The starting design is a nanobody modelled against a cyclic-phosphate processing Receiver domain-containing protein from Bacillaceae, where it lies along one helix.

Target sequence: MKLFVDDTRPVPYGFLLANSADEAISLCEQHHFDLISLDFNLGFRKKTGLDFIKEFINRGLYVAHINIHSDDQIDVRYIIEEINLAIIEGKLNKEMMITRISY

Starting nanobody: QLQLVESGGGLVQAGGSLRLSCTASGSTNAMGWFRQGPGKEREFVAVIFRVSGRTYYVDSVKGRFTISRDNAKNTLYLQMNSLKSEDTAVYYCAADGEDDPKLFNYWGKGTRVTVSS

In silico complex, binder last:
């Protein structure tokens, strides 16, 4: 299964959609995903993709492949740094795939 | 070909302080310190990230060591306080390149720290 976390873009073929960080967390607790594609900006004054990844890690959830489809390079860097920190802490597997495909 | 050059190592009495520096030849994202004590494998000490400024320390140095960086100078620091004999090691600077997909793939040659009783 593939999860697309975005509040504005059309969901790509073969993905389930989450419109918010909280919805994405709920779906990750209910389903096993092989890929999560994550946007940073999930709406005005809403939790971000960074908030999602922090909570994902804190709950001990796992996915083999994270894609970051945000356009802003600084936003992407915040998410990548959080993932890399979790790898150093031993909370995520260093073999996790990280990609930057835009949908 | 990112190059990392450490400095600041030396001999210090237990309870003393020392400040290590590492200058990178270009921009980095993660920068960190590792160390290798006599007869031991190299171990993680601390990391700092460029954008978030997040830091992380191995438990044995928390509260005694402070990692920091000056991004304008491409320079990493390790302030080492309340030094103990078990801190004796060769200290290595490590980094990823700004566009490098692999964490900590560049290493300095190390600087020796000896803590005497």
């Amino acid at each position: 299964m593939k999860l697309f976390v975005d509040d504005t873009r059309p969901v790509p073929y073969g993905f389930l959609l989450a419109n918010s960080a909280d919805e994405a967390i709920s779906l990750c607790e209910q389903h096993h995903f092989d890929l999560i594609s994550l946007d940073f900006n999930l709406g005005f004054r809403k939790k971000t993709g960074l908030d999602f990844i922090k909570e994902f890690i804190n709950r001990g959830l796992y996915v083999a492949h994270i894609n970051i489809h945000s356009d802003d390079q600084i936003d992407v860097r915040y998410i990548i740094e959080e993932i890399n920190l979790a790898i150093i802490e031993g909370k995520l597997n260093k073999e996790m795939m990280i990609t930057r495909i835009s949908y | 070909q990112l190059q990392l050059v450490e400095s600041g190592g030396g001999l210090v009495q237990a309870g003393g302080s020392l400040r290590l520096s590492c200058t990178a030849s270009g921009s980095t994202n993660a920068m960190g310190w590792f160390r290798q004590g006599p007869g031991k494998e190299r171990e993680f000490v601390a990391v700092i990230f460029r954008v978030s400024g997040r830091t992380y320390y191995v438990d044995s140095v928390k509260g005694r060591f402070t990692i920091s960086r000056d991004n304008a100078k491409n320079t990493l620091y390790l302030q080492m306080n309340s030094l103990k004999s078990e801190d004796t090691a060769v200290y290595y600077c490590a980094a990823d390149g700004e566009d490098d997909p692999k964490l900590f793939n560049y290493w300095g040659k190390g600087t020796r720290v000896t803590v005497s009783s």

Numbering runs sequentially along each chain and follows no antibody scheme. All structures and binding outcomes here are computed, not measured.

Toward one end of the helix, binder Asn29, Val51, Ser52 and Glu98 meet target Arg77, Tyr78 and Glu81. In the middle, binder Phe49 rests on target Glu81, Asn84 and Leu85, while binder Arg54 forms a salt bridge with target Glu82. Farther along, binder Phe44, Val47, Tyr56, Leu103 and Phe104 surround target Ile88. This nanobody is the first working design, and a mutant takes over only by improving on the working design.

## Mutant 1

Problem: What does p.Asn29Arg + p.Ser52Arg + p.Tyr56Arg do?

Solution: It gives a far poorer predicted binder, with no reliable placement on the target. The replacements remove the serine hydroxyl that bonds to target Glu81 and the ring lying on target Leu85, Ile88 and Glu89. Arginines may be too bulky despite the nearby acids, but none can be blamed individually.

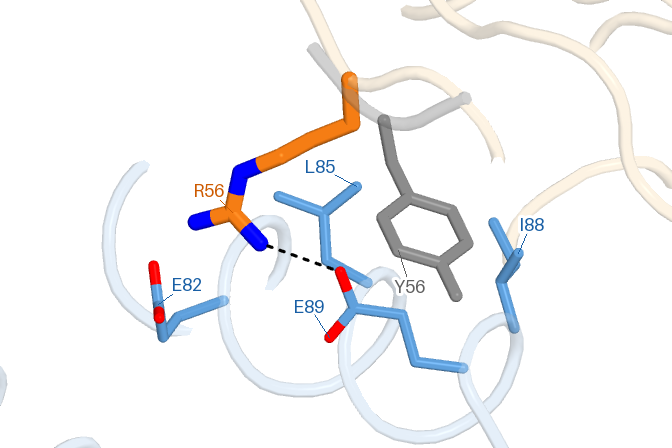
Binder p.Tyr56Arg is shown with the old side chain gray, the new one orange, and target Glu82, Leu85, Ile88 and Glu89 blue. Dashes in these pictures mark polar contacts in a single prediction; some don't hold up in repeat predictions, and the text doesn't count them.

## Mutant 2

Problem: How does p.Asn29Leu + p.Arg54Lys + p.Phe104Ile fare?

Solution: The combination is predicted to be deleterious. Binder position 29 shifts from target Glu81 to Arg77. The new lysine keeps the salt bridge to target Glu82 but leaves Leu85, and the isoleucine loses phenylalanine's hold on target Ile88. Reduced hydrophobic packing is a plausible cause.

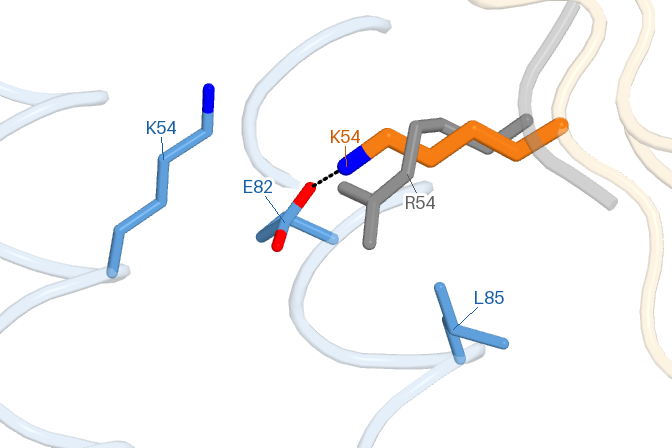
Binder p.Arg54Lys appears beside target Lys54, Glu82 and Leu85.

## Mutant 3

Problem: What follows from the larger side chain of p.Leu103Trp?

Solution: This is a poorer predicted binder. Tryptophan stays on target Asn84 but trades Ile88 for Ile87 and Lys94. Packing on target Glu81 and Leu85 thins elsewhere, suggesting that the big ring nudges the nanobody out of position.

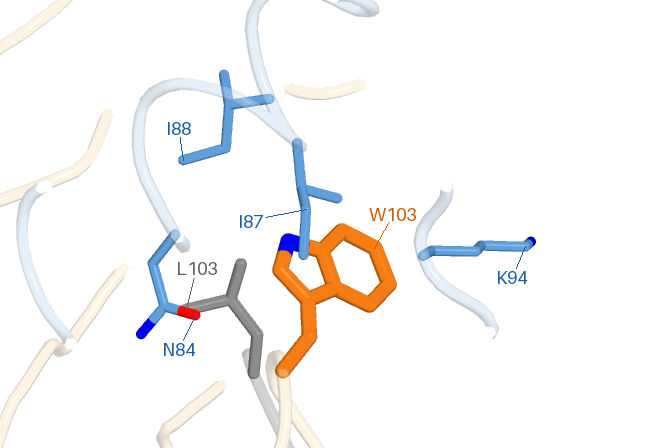
Binder p.Leu103Trp is drawn with target Asn84, Ile87, Ile88 and Lys94.

## Mutant 4

Problem: What happens when p.Asn29Asp turns an amide into an acid?

Solution: The replacement is predicted to be beneficial and joins the working design. Aspartate still touches target Glu81 and now also lies against Arg77, forming a salt bridge. That attraction apparently outweighs repulsion from the glutamate, with almost no change in size.

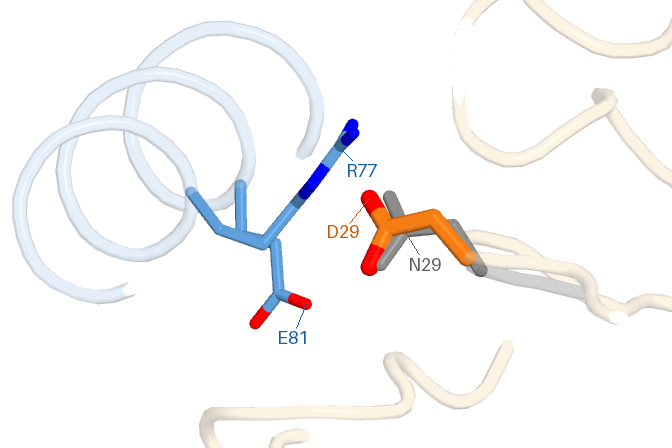
Binder p.Asn29Asp is seen with target Arg77 and Glu81.

## Mutant 5

Problem: How does p.Val51Ile + p.Ser52Thr + p.Leu103Pro compare?

Solution: It is predicted to be neutral and is not kept. Isoleucine adds contact with target Ile74, and threonine preserves serine's hydrogen bonds to target Glu81. Proline retains target Asn84 but gives up Ile87 and Ile88, so gains and losses may cancel.

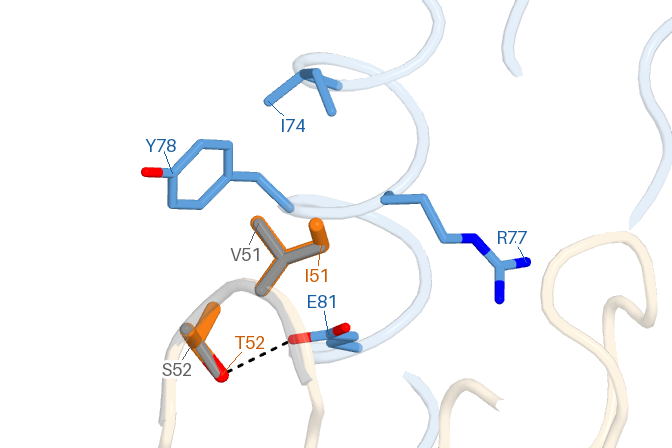
Binder p.Val51Ile + p.Ser52Thr is shown with target Ile74, Arg77, Tyr78 and Glu81.

## Mutant 6

Problem: What does the negative charge of p.Val51Asp bring?

Solution: The mutant is a much poorer predicted binder. Aspartate forms a salt bridge with target Arg77 but loses valine's packing on target Arg77, Tyr78 and Glu81. Binder positions 51 and 52 both lose their backbone hydrogen bonds to that glutamate. A charge pair seems a poor substitute for this close fit.

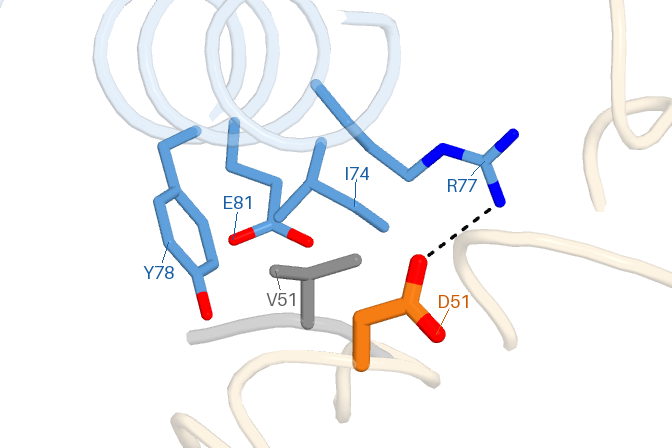
Binder p.Val51Asp appears with target Ile74, Arg77, Tyr78 and Glu81.

## Mutant 7

Problem: Both residues in p.Ser52Tyr carry a hydroxyl, so does the exchange matter?

Solution: It is predicted to be strongly deleterious, and no convincing complex emerges. Serine tucks against target Tyr78 and bonds to Glu81 through both backbone and side chain. Tyrosine probably holds its hydroxyl too far out and crowds the site.

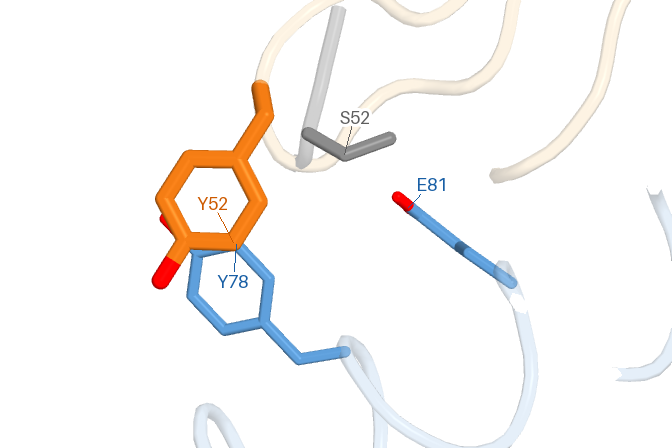
Binder p.Ser52Tyr is laid onto the earlier design's pose beside target Tyr78 and Glu81.

## Mutant 8

Problem: What comes of replacing a loop proline through p.Pro101Leu?

Solution: A better predicted binder results and becomes the working design. Proline has no lasting contact, whereas leucine reaches target Ile80, Ile98, Thr99 and Arg100, extending the interface onto a strand. Its backbone, which now has an amide hydrogen, bonds to target Asn84, and the backbone of binder Asp100 bonds to target Arg77. Both packing and hydrogen bonding probably contribute.

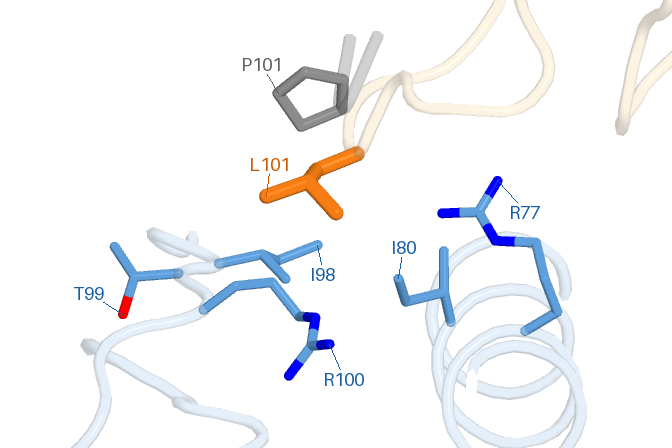
Binder p.Pro101Leu is drawn with target Arg77, Ile80, Ile98, Thr99 and Arg100.

## Mutant 9

Problem: What is the effect of p.Asp29Arg + p.Phe49Tyr + p.Leu103Thr?

Solution: This is a far poorer predicted binder, whose position on the target is uncertain. A positive charge replaces the acid paired with target Arg77, the ring on target Leu85 gains a hydroxyl, and the leucine on target Ile88 becomes smaller and more polar. Any of these could contribute.

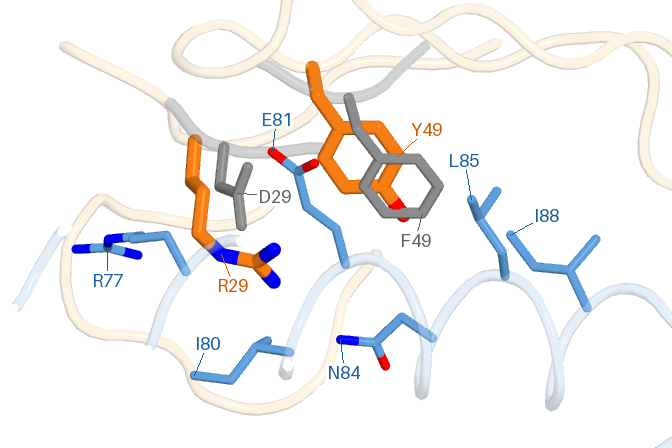
Binder p.Asp29Arg + p.Phe49Tyr appears with target Arg77, Ile80, Glu81, Asn84, Leu85 and Ile88.

## Mutant 10

Problem: What does p.Phe49Tyr do alone?

Solution: It is predicted to be severely deleterious. The ring still meets target Glu81, Asn84 and Leu85, and even adds a hydrogen bond to the Leu85 backbone. These contacts do not explain the drop, though burying a polar hydroxyl may be costly.

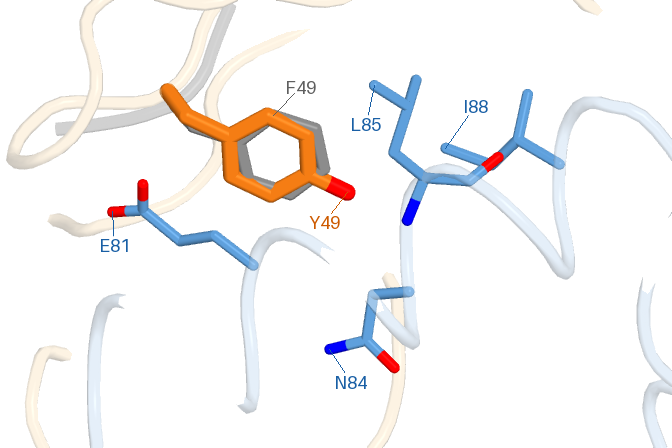
Binder p.Phe49Tyr is shown against target Glu81, Asn84, Leu85 and Ile88.

## Mutant 11

Problem: How does the same position respond to p.Phe49Arg?

Solution: Arginine makes a much poorer predicted binder, with no dependable pose. It could in principle pair with target Glu81, but phenylalanine's packing across target Glu81, Asn84 and Leu85 seems to require a nonpolar ring.

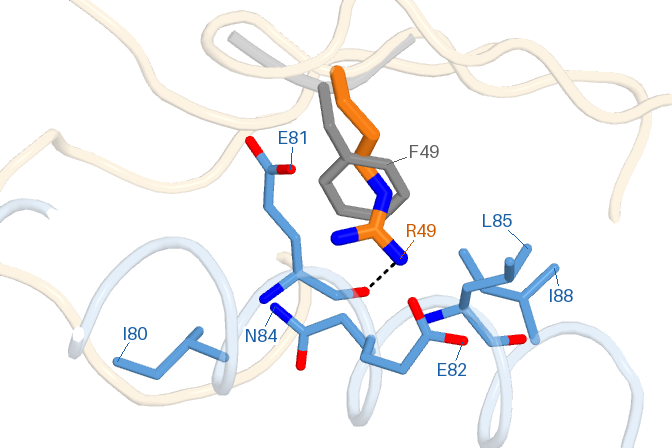
Binder p.Phe49Arg is seen with target Ile80, Glu81, Glu82, Asn84, Leu85 and Ile88.

## Mutant 12

Problem: Does moving a branch with p.Leu101Ile make a difference?

Solution: The predicted effect is neutral, so leucine stays. Isoleucine keeps the backbone bond to target Asn84 and the contact with Ile98, while losing Ile80, Thr99 and Arg100. The retained interactions may therefore be the important ones.

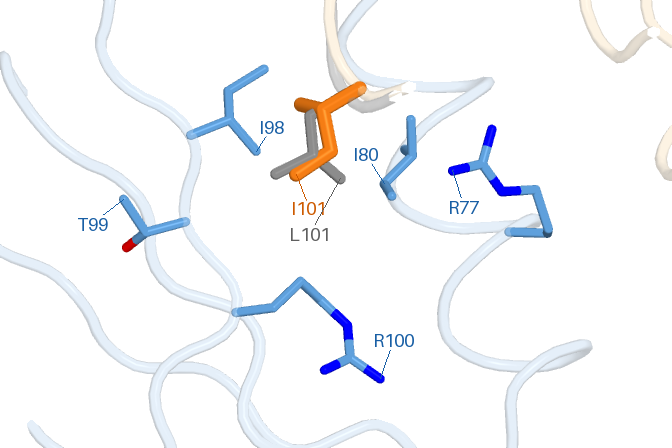
Binder p.Leu101Ile appears with target Arg77, Ile80, Ile98, Thr99 and Arg100.

## Mutant 13

Problem: What results from the smaller side chain of p.Val47Ala?

Solution: The mutant is a poorer predicted binder. Valine presses on target Ile88, which alanine hardly reaches. New contacts from binder Phe49 to target Ile88 and from binder Leu103 to target Ile87 apparently fail to compensate.

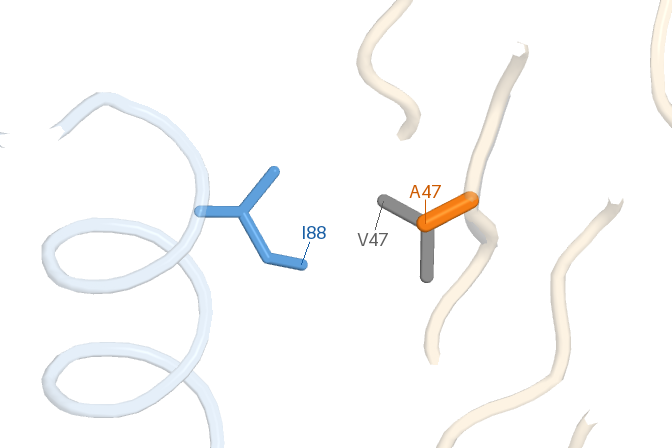
Binder p.Val47Ala is drawn beside target Ile88.

## Mutant 14

Problem: What happens when p.Tyr56Leu exchanges a ring for a branched chain?

Solution: The replacement is predicted to be neutral and is not carried forward. Leucine covers target Leu85, Ile88 and Glu89 as tyrosine does, suggesting that hydrophobic bulk matters here more than the ring or hydroxyl.

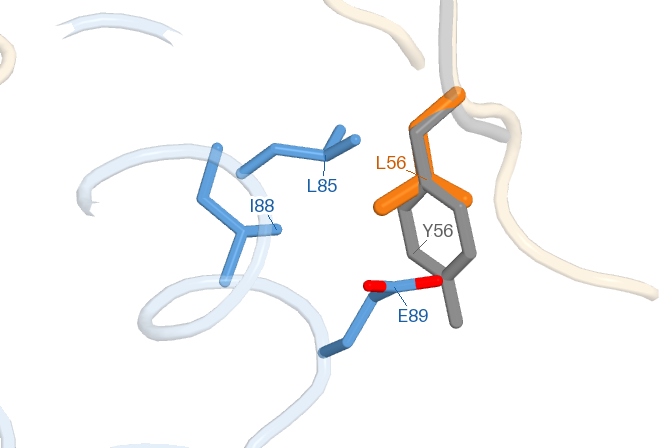
Binder p.Tyr56Leu is shown with target Leu85, Ile88 and Glu89.

## Mutant 15

Problem: How does p.Val47Ile + p.Arg50Ser + p.Tyr56Leu perform?

Solution: It is a poorer predicted binder. Binder positions 47 and 56 keep their partners, but position 50 loses its backbone hydrogen bond to target Glu81. Since p.Tyr56Leu alone is neutral, suspicion falls on that lost bond or on the extra bulk of isoleucine against target Ile88.

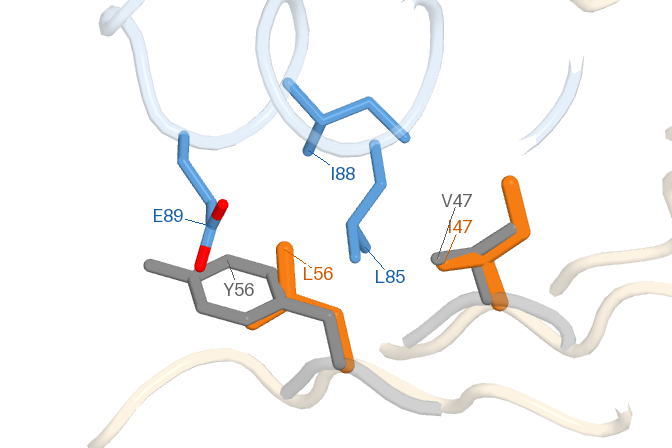
Binder p.Val47Ile + p.Tyr56Leu appears with target Leu85, Ile88 and Glu89.

## Mutant 16

Problem: Where does p.Asp29Tyr + p.Phe49Thr + p.Val51Lys lead?

Solution: The set is predicted to be strongly deleterious. Tyrosine touches target Arg77 without a salt bridge, and threonine falls short of target Asn84 and Leu85. Lysine preserves valine's contacts, although binder Ser52 leaves target Tyr78. The losses at binder positions 29 and 49 are plausible causes but cannot be separated here.

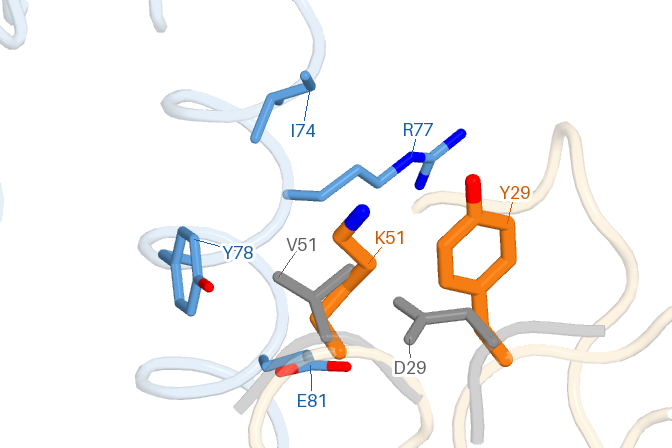
Binder p.Asp29Tyr + p.Val51Lys is drawn with target Ile74, Arg77, Tyr78 and Glu81.

## Mutant 17

Problem: What does p.Arg54Ser + p.Asp96Ser + p.Leu103Pro yield?

Solution: It yields a better predicted binder, and all three replacements enter the working design. Binder Ser54 gives up the salt bridge to target Glu82 and most contact with Leu85, but also removes a positive charge near target Lys54. Proline keeps leucine's contacts with target Asn84 and Ile88, while binder position 96 has no stable contact before or after. Less repulsion or a stiffer loop might help, though no replacement can be credited alone.

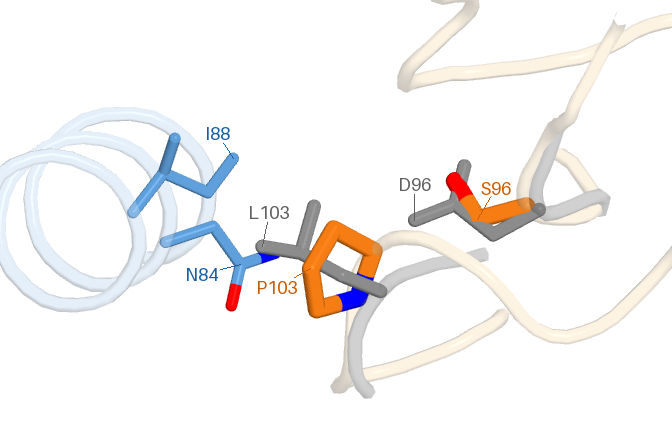
Binder p.Asp96Ser + p.Leu103Pro is shown with target Asn84 and Ile88.

## Mutant 18

Problem: What does adding a long side chain through p.Gly53Arg do?

Solution: It is predicted to be neutral, and glycine remains. Both residues only graze target Glu81, so the arginine probably points into solvent.

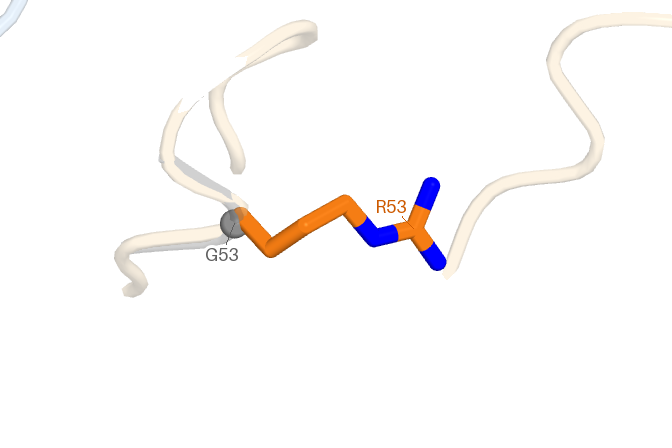
Binder p.Gly53Arg is shown with no target residue near enough to draw.

## Mutant 19

Problem: How does p.Asp29Thr compare with the working design?

Solution: It is a poorer predicted binder. Threonine loses the salt bridge and packing with target Arg77 and scarcely meets Glu81, while binder Arg50 loses its backbone bond to that glutamate. This supports the inference that a small acid suits the position.

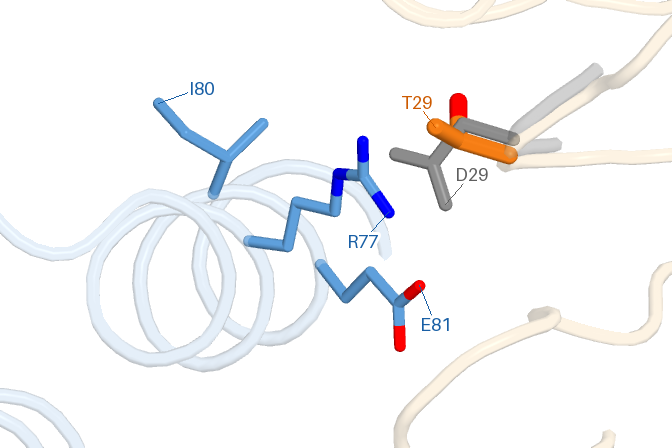
Binder p.Asp29Thr appears with target Arg77, Ile80 and Glu81.

## The resulting design

The best design is mutant 17, a far better predicted binder than the start, with a confidently modelled interface. In total it carries p.Asn29Asp + p.Arg54Ser + p.Asp96Ser + p.Pro101Leu + p.Leu103Pro.

Final nanobody: QLQLVESGGGLVQAGGSLRLSCTASGSTDAMGWFRQGPGKEREFVAVIFRVSGSTYYVDSVKGRFTISRDNAKNTLYLQMNSLKSEDTAVYYCAASGEDDLKPFNYWGKGTRVTVSS

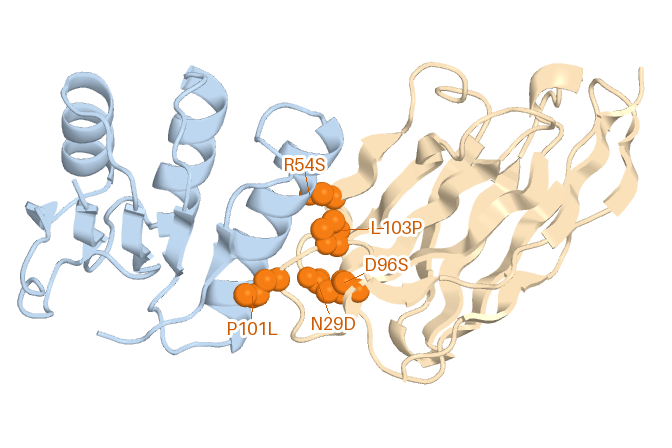
The whole final complex shows the target in pale blue, the binder in pale orange and the side chains that differ from the start as orange spheres.

Around target Arg77, Tyr78 and Glu81, the predictions favor aspartate at binder position 29, a branched hydrophobic residue at 51 and a small hydroxyl residue at 52, with the backbone of 50 to 52 bonding to the glutamate. They favor phenylalanine at binder position 49 over the middle of the helix, and hydrophobic cover for target Ile88 from binder Phe44, Val47, Pro103, Phe104 and tyrosine or leucine at 56.

Beside the helix, they favor leucine or isoleucine at binder position 101, touching target Ile98 and bonding through the backbone to target Asn84. In the final model, binder Lys102 also bonds to the backbone of target Lys94 and Met96.

On the binder, the predictions argue against polar groups at 49, an acid at 51, large rings at 52 or 103, and trimming 47 to alanine. A new salt bridge or hydrogen bond is not enough by itself, and appears most useful when the surrounding fit is preserved.